# Binder design against large ribosomal subunit protein uL6

Target sequence: MKYIQTDQILDIPEGVTVDIKARVVKVTGPRGELTKDLKHIDVTFNKINNRAIKITVHNGDRKHVAALRTVKSLIANLITGVTKGYKYKMRFVYAHFPINVNIIKKDGQDYVEIRNFLGEKRVREVKIHEGVTMEISSTQKDELIVSGNSLEAVSQNAADIQQICRVRNKDIRKFLDGIYVSERGTIVEEI

Starting minibinder: GEEEYFEEMFREVVELLRRSESPEEQRILIKIFIRFFREYYGDSSFGKYLIRKLEKELEELENQ

In silico complex, binder last:
């Protein structure tokens, strides 16, 4: 016996369609459609019915079982994305120099523009990813809202903003100034 | 030195919290600072002390 079969069942909520071809997963729901390429992960998909997918690993050491759970989580995140969406809130933190944040468009591409970080004249720009929407909060001072259907895109765009304001030299790490994720949530709280 | 750097960071943390406009703002700032200290100073005794102190302050705010 050269391998052990291990599987997991993923339930598909009403209103969501999951289509899988050659380990490319397409999830369609009320908010739109997301696609994820999983060809790098050695799993098999079997659509049991319209409400359930079986995910199977045929070489069942602990690494392969962990990959199974990862794949299930990735697809669950796609389902949440097309049903509820994802919304991150970010707060501007500064001691003396208010951070100025604007949404701008350059050559058809949207950017987050960050000025006055630590009083610097340097202008920092972060590309807004496809499918991600950003807005300056009208109800909370010093807050940027990062929204989209893809958790991967929303979380990476938020991380890009945190990283552009980080100081890489540890000798000057005494500055707490930056733009930080304050809340991780969904656009739709209930369905 | 390092102690002076941490004392300066402590004073900045206290100032930012004092300047905050509400308990909700304080809760948000404390959570941000906990994540910051875990990322950069999570293995140091100073960082662990700061995190513990901030976690206690957060607990007190949540009991209001």

All structures and outcomes here are computed predictions, not measurements.

## Trial 1: glutamate in place of Tyr40, proline in place of Ser45

Problem: Binder Tyr40, on helix 2, grazes target Arg166; Ser45, on helix 3, has no steady contact. How does the design respond?

Solution: Predicted binding is improved, and both edits carry forward. Glu40 forms a salt bridge with target Arg166, while Pro45 stays off the target. Charge pairing probably helps, though neither edit is tested alone.

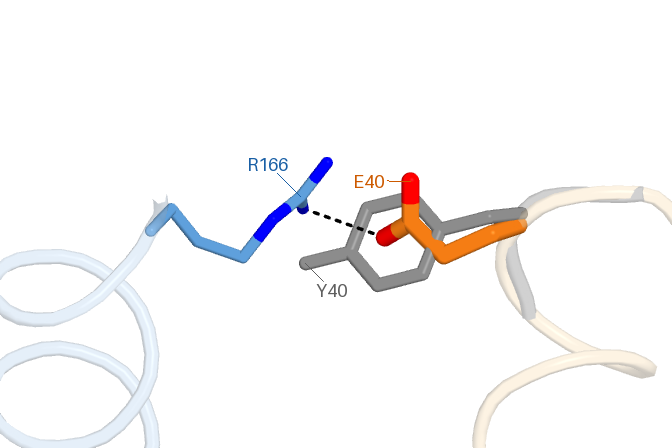
Glutamate in place of Tyr40 near target Arg166, with the old binder overlaid on the new pose (old side chain gray, new orange, target blue). The close-ups each come from a single predicted structure, whose polar contacts are dashed; only those that persist from model to model count as bonds in the text.

## Trial 2: asparagine in place of Tyr5, tyrosine in place of Arg19, phenylalanine in place of Glu25

Problem: On helix 1, Tyr5 has no steady contact and Arg19 hydrogen-bonds to target Ala95's backbone. Glu25, on helix 2, pairs with target Arg91. What happens?

Solution: The variant is predicted to bind far worse. Asn5 brushes target Arg173, Tyr19 hydrogen-bonds to target His96, and Phe25 rests against Arg91. These contacts may not repay the lost backbone bond and salt bridge.

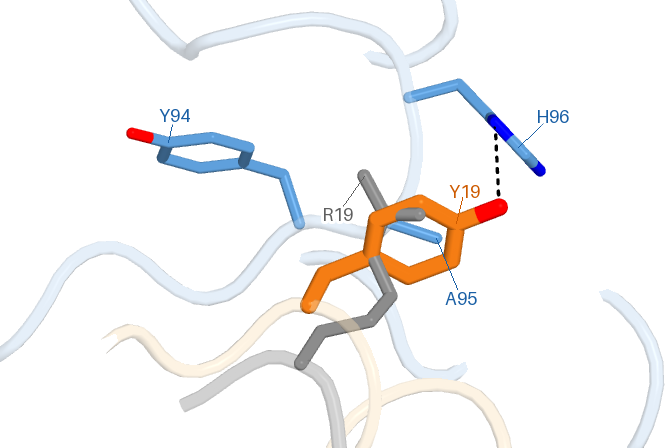
Tyrosine in place of Arg19, with target Tyr94, Ala95 and His96.

## Trial 3: lysine in place of Glu15, serine in place of Glu25, leucine in place of Phe36

Problem: Glu15, on helix 1, lacks steady contacts. Glu25 pairs with target Arg91; Phe36, on helix 2, lies against target Arg166 and Tyr180. What follows?

Solution: Predicted affinity increases greatly, making this the best design so far. Lys15 stays free, Ser25 hydrogen-bonds to Arg91, and Leu36 meets target Phe175 and Tyr180. The pose shifts, bringing helix 1 against target Lys170, Ile172 and Phe175. The smaller leucine may permit this fit, but the edits share the credit.

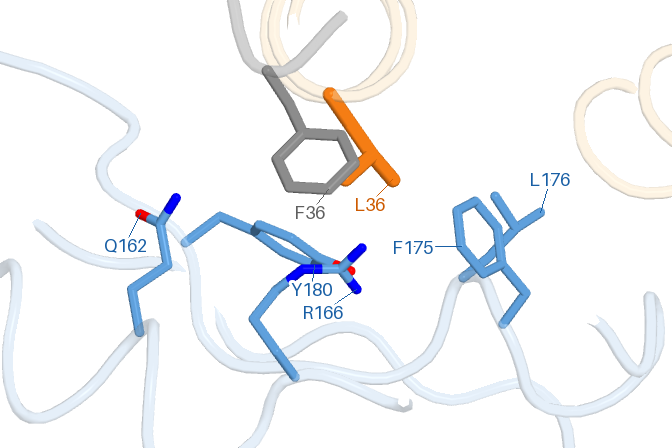
Leucine in place of Phe36, with target Arg166, Phe175 and Tyr180.

## Trial 4: methionine in place of Tyr5 and Tyr41, proline in place of Leu36

Problem: Tyr5 now touches target Ile172 and bonds to Lys170's backbone. On helix 2, Leu36 and Tyr41 contact target Phe175. How does the variant fare?

Solution: It scores far below the best design so far and cannot be reliably placed on the target. Proline, lacking a backbone amide hydrogen, may disrupt helix 2.

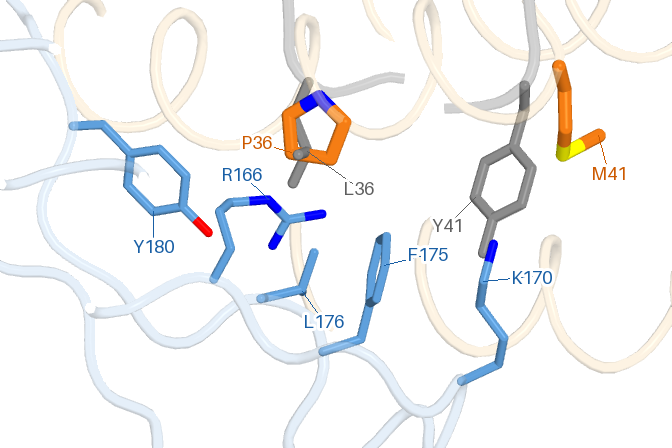
Proline in place of Leu36 and methionine in place of Tyr41, overlaid on the earlier pose near target Phe175 and Tyr180.

## Trial 5: glutamate in place of Tyr5, methionine in place of Tyr41

Problem: These tyrosines contact target Lys170, Ile172 and Phe175. What does replacing them do?

Solution: Predicted binding is sharply reduced. Glu5 pairs with target Arg173 and Met41 touches Ile172, but binder Met9 leaves target Phe175 and Leu176. The salt bridge apparently cannot replace that nonpolar packing.

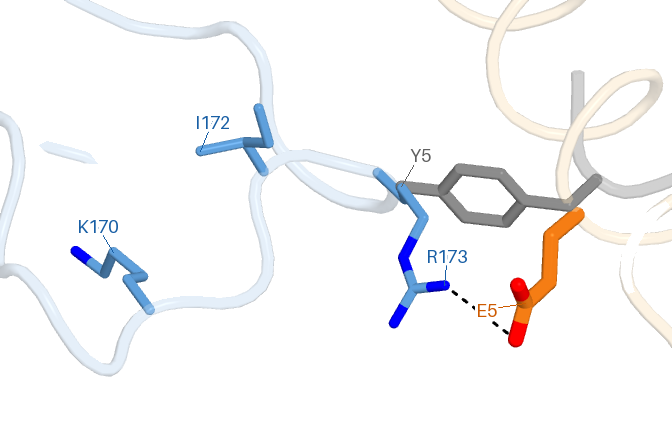
Glutamate in place of Tyr5, with target Lys170, Ile172 and Arg173.

## Trial 6: valine in place of Ile28, leucine in place of Phe33

Problem: On helix 2, Ile28 touches target Arg91 and Ser182; Phe33 covers target Val93 and Leu176. How do smaller side chains fare?

Solution: The pair is computed to be unfavorable. Val28 loses Ser182, and Leu33 only skims Leu176, suggesting that both cover too little surface.

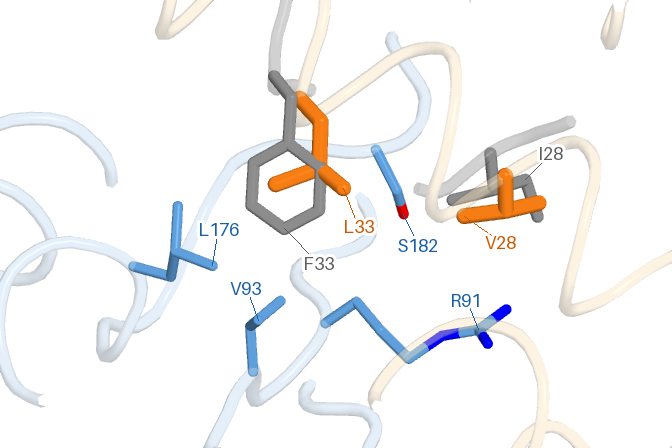
Valine in place of Ile28 and leucine in place of Phe33, with target Arg91, Val93, Leu176 and Ser182.

## Trial 7: aspartate in place of Arg35, asparagine in place of Leu36, phenylalanine in place of Tyr41

Problem: Arg35, on helix 2, bonds to target Val181's backbone near the like-charged Arg184. Leu36 and Tyr41 touch target Phe175. What results?

Solution: Predicted affinity decreases. Asp35 makes no lasting contact, Asn36 keeps only target Tyr180, and Phe41 touches target Lys170 and Phe175. Aspartate is probably too short, and asparagine too polar.

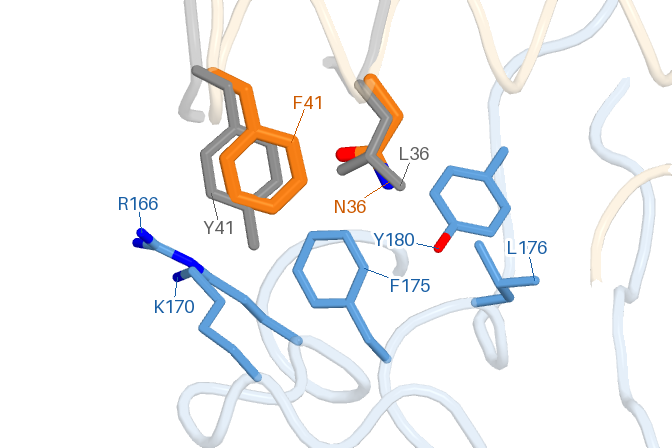
Asparagine in place of Leu36 and phenylalanine in place of Tyr41, with target Lys170, Phe175 and Tyr180.

## Trial 8: methionine in place of Leu16 and Tyr41, glutamine in place of Arg35

Problem: Leu16, on helix 1, touches target Ala95 and Leu176. Arg35 bonds to target Val181, and Tyr41 meets target Phe175. Which way does the prediction move?

Solution: The variant is predicted to bind worse. Both methionines keep their positions' partners, but Gln35 loses the backbone bond, a plausible cause.

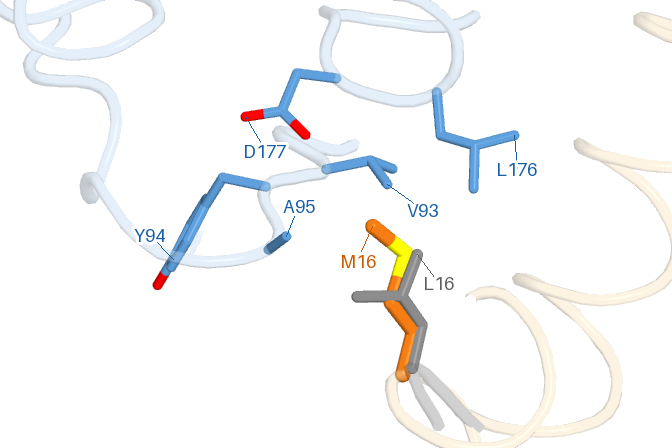
Methionine in place of Leu16, with target Ala95 and Leu176.

## Trial 9: tyrosine in place of Leu16, methionine in place of Ile28, phenylalanine in place of Tyr41

Problem: Leu16 contacts target Ala95 and Leu176, Ile28 target Arg91 and Ser182, and Tyr41 target Phe175. What is the effect?

Solution: Predicted binding is essentially unchanged, and the edits are not kept. All three retain their partners, and Tyr16 adds contacts, including a hydrogen bond to target Asp177. Binder Arg19 loses its bond to Ala95, perhaps offsetting the gain.

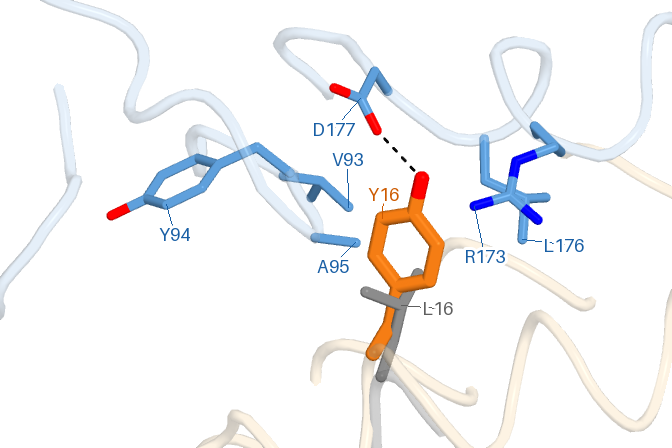
Tyrosine in place of Leu16, with target Ala95, Leu176 and Asp177.

## Trial 10: methionine in place of Arg19, alanine in place of Leu36, phenylalanine in place of Tyr41

Problem: Arg19 bonds to the backbone of target Tyr94 and Ala95. Leu36 and Tyr41 share target Phe175. How does this combination compare?

Solution: It is computed to be strongly unfavorable. Phe41 keeps Phe175, but Met19 touches Ala95 without bonding, and Ala36 hardly reaches target Tyr180. Lost hydrogen bonds and packing probably both matter.

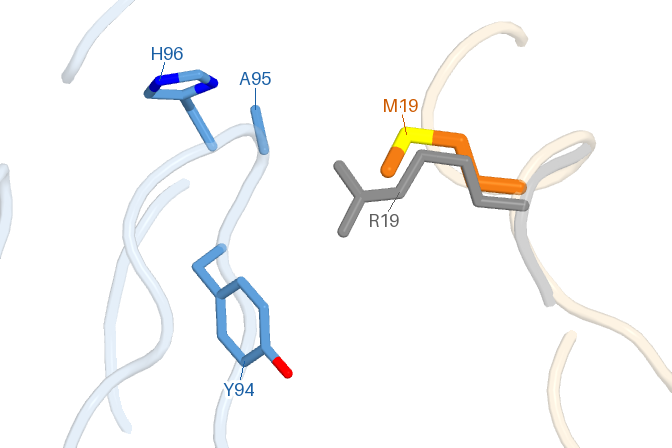
Methionine in place of Arg19, with target Tyr94, Ala95 and His96.

## Trial 11: aspartate in place of Glu12, lysine in place of Arg19 and Arg35

Problem: Glu12, on helix 1, touches target Ile172, and both arginines bond to target backbone. What happens when every charge is preserved?

Solution: Predicted affinity falls steeply. Asp12 moves to target Arg173, Lys19 bonds only to target Ala95, and Lys35 loses its bond while remaining near target Arg184. Arginine's reach and multiple hydrogen-bond donors seem to matter beyond its charge.

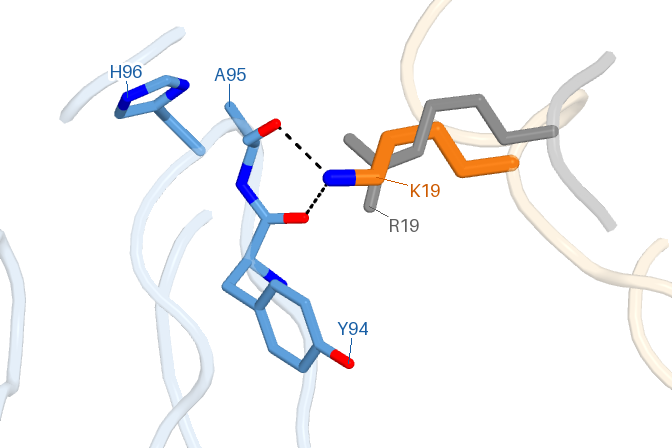
Lysine in place of Arg19, with target Tyr94, Ala95 and His96.

## Trial 12: isoleucine in place of Leu36 and Glu40, tyrosine in place of Phe37

Problem: All three helix 2 residues touch target Phe175, and Glu40 pairs with target Arg166 and Lys170. How does the design respond?

Solution: It is predicted to bind much worse. Ile36 keeps target Tyr180 and Tyr37 keeps target Leu176, but all three positions lose Phe175. That loss and the missing salt bridges likely contribute.

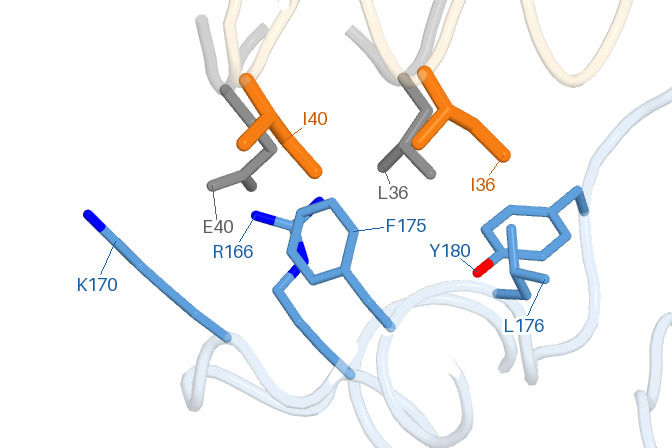
Isoleucine in place of Leu36 and Glu40, with target Arg166, Lys170, Phe175 and Tyr180.

## Trial 13: methionine in place of Arg19, glutamine in place of Arg35, leucine in place of Tyr41

Problem: The arginines bond to target Tyr94, Ala95 and Val181, while Tyr41 contacts target Phe175. What follows?

Solution: Predicted binding is greatly reduced. Met19 rests on Ala95, while Gln35 and Leu41 lack steady partners. The missing backbone bonds are again a likely cost.

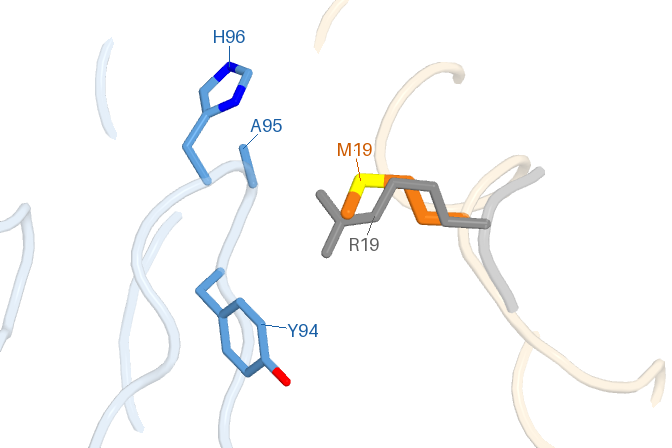
Methionine in place of Arg19, beside target Tyr94, Ala95 and His96.

## Trial 14: leucine in place of Arg35, tyrosine in place of Phe37, methionine in place of Glu40

Problem: Arg35 bonds to target Val181, Phe37 covers target Phe175 and Leu176, and Glu40 pairs with target Arg166 and Lys170. What results?

Solution: The variant scores well below the best design so far. Leu35 and Tyr37 only graze the target, and Met40 has no stable contact. Nonpolar side chains apparently cannot replace the polar links at 35 and 40.

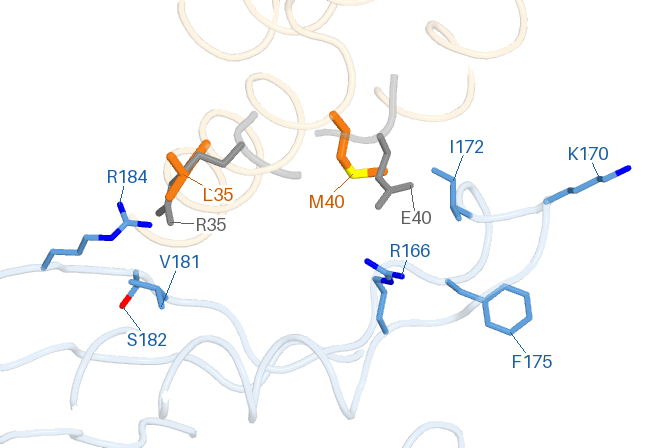
Methionine in place of Glu40 and leucine in place of Arg35, with target Arg166, Lys170, Val181 and Arg184.

## Trial 15: lysine in place of Glu8, aspartate in place of Glu12, glycine in place of Ile32

Problem: Both helix 1 glutamates touch target Ile172. Ile32, on helix 2, lies against target Tyr180 and Ser182. How does the variant fare?

Solution: Predicted affinity decreases sharply, and the binder's placement becomes uncertain. Glycine may remove packing and loosen the helix, while Lys8 may be repelled by the basic target loop.

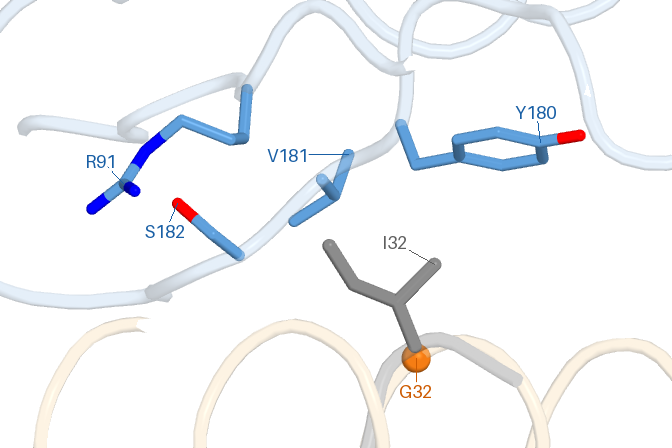
Glycine in place of Ile32, overlaid on the earlier pose near target Tyr180 and Ser182.

## The resulting design

The overall best comes from trial 3 and is predicted to bind far better than the start. It carries Lys15, Ser25, Leu36, Glu40 and Pro45.

Final sequence: GEEEYFEEMFREVVKLLRRSESPESQRILIKIFIRLFREEYGDSPFGKYLIRKLEKELEELENQ

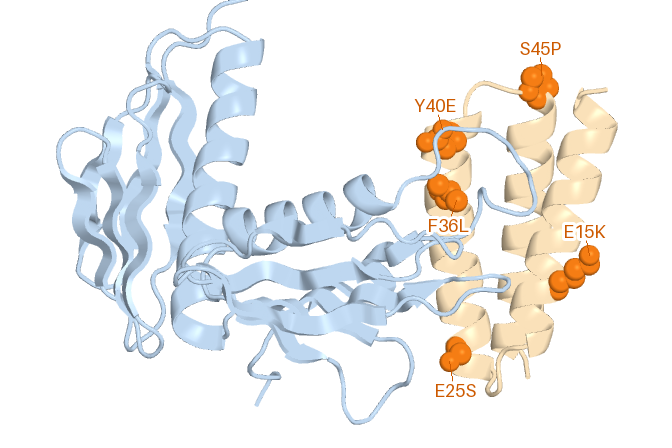
The final complex, with the target pale blue, the binder pale orange and changed side chains as orange spheres.

## What this target wants

The predictions favor a nonpolar center, with binder Met9, Phe33, Leu36 and Phe37 on the target's Phe175 and Leu176 patch, and Ile32 against target Tyr180. Around it they favor tyrosine at 5, an aromatic ring at 41, arginines at 19 and 35 for target backbone bonds, and glutamate at 40 facing target Arg166 and Lys170. Binder positions 16 and 28 appear to tolerate other large side chains.

Because edits come in groups, these preferences are inferences. The predictions argue against shrinking the central side chains below these sizes, putting proline or glycine within helix 2, and trading away the backbone bonds or Glu40's salt bridges.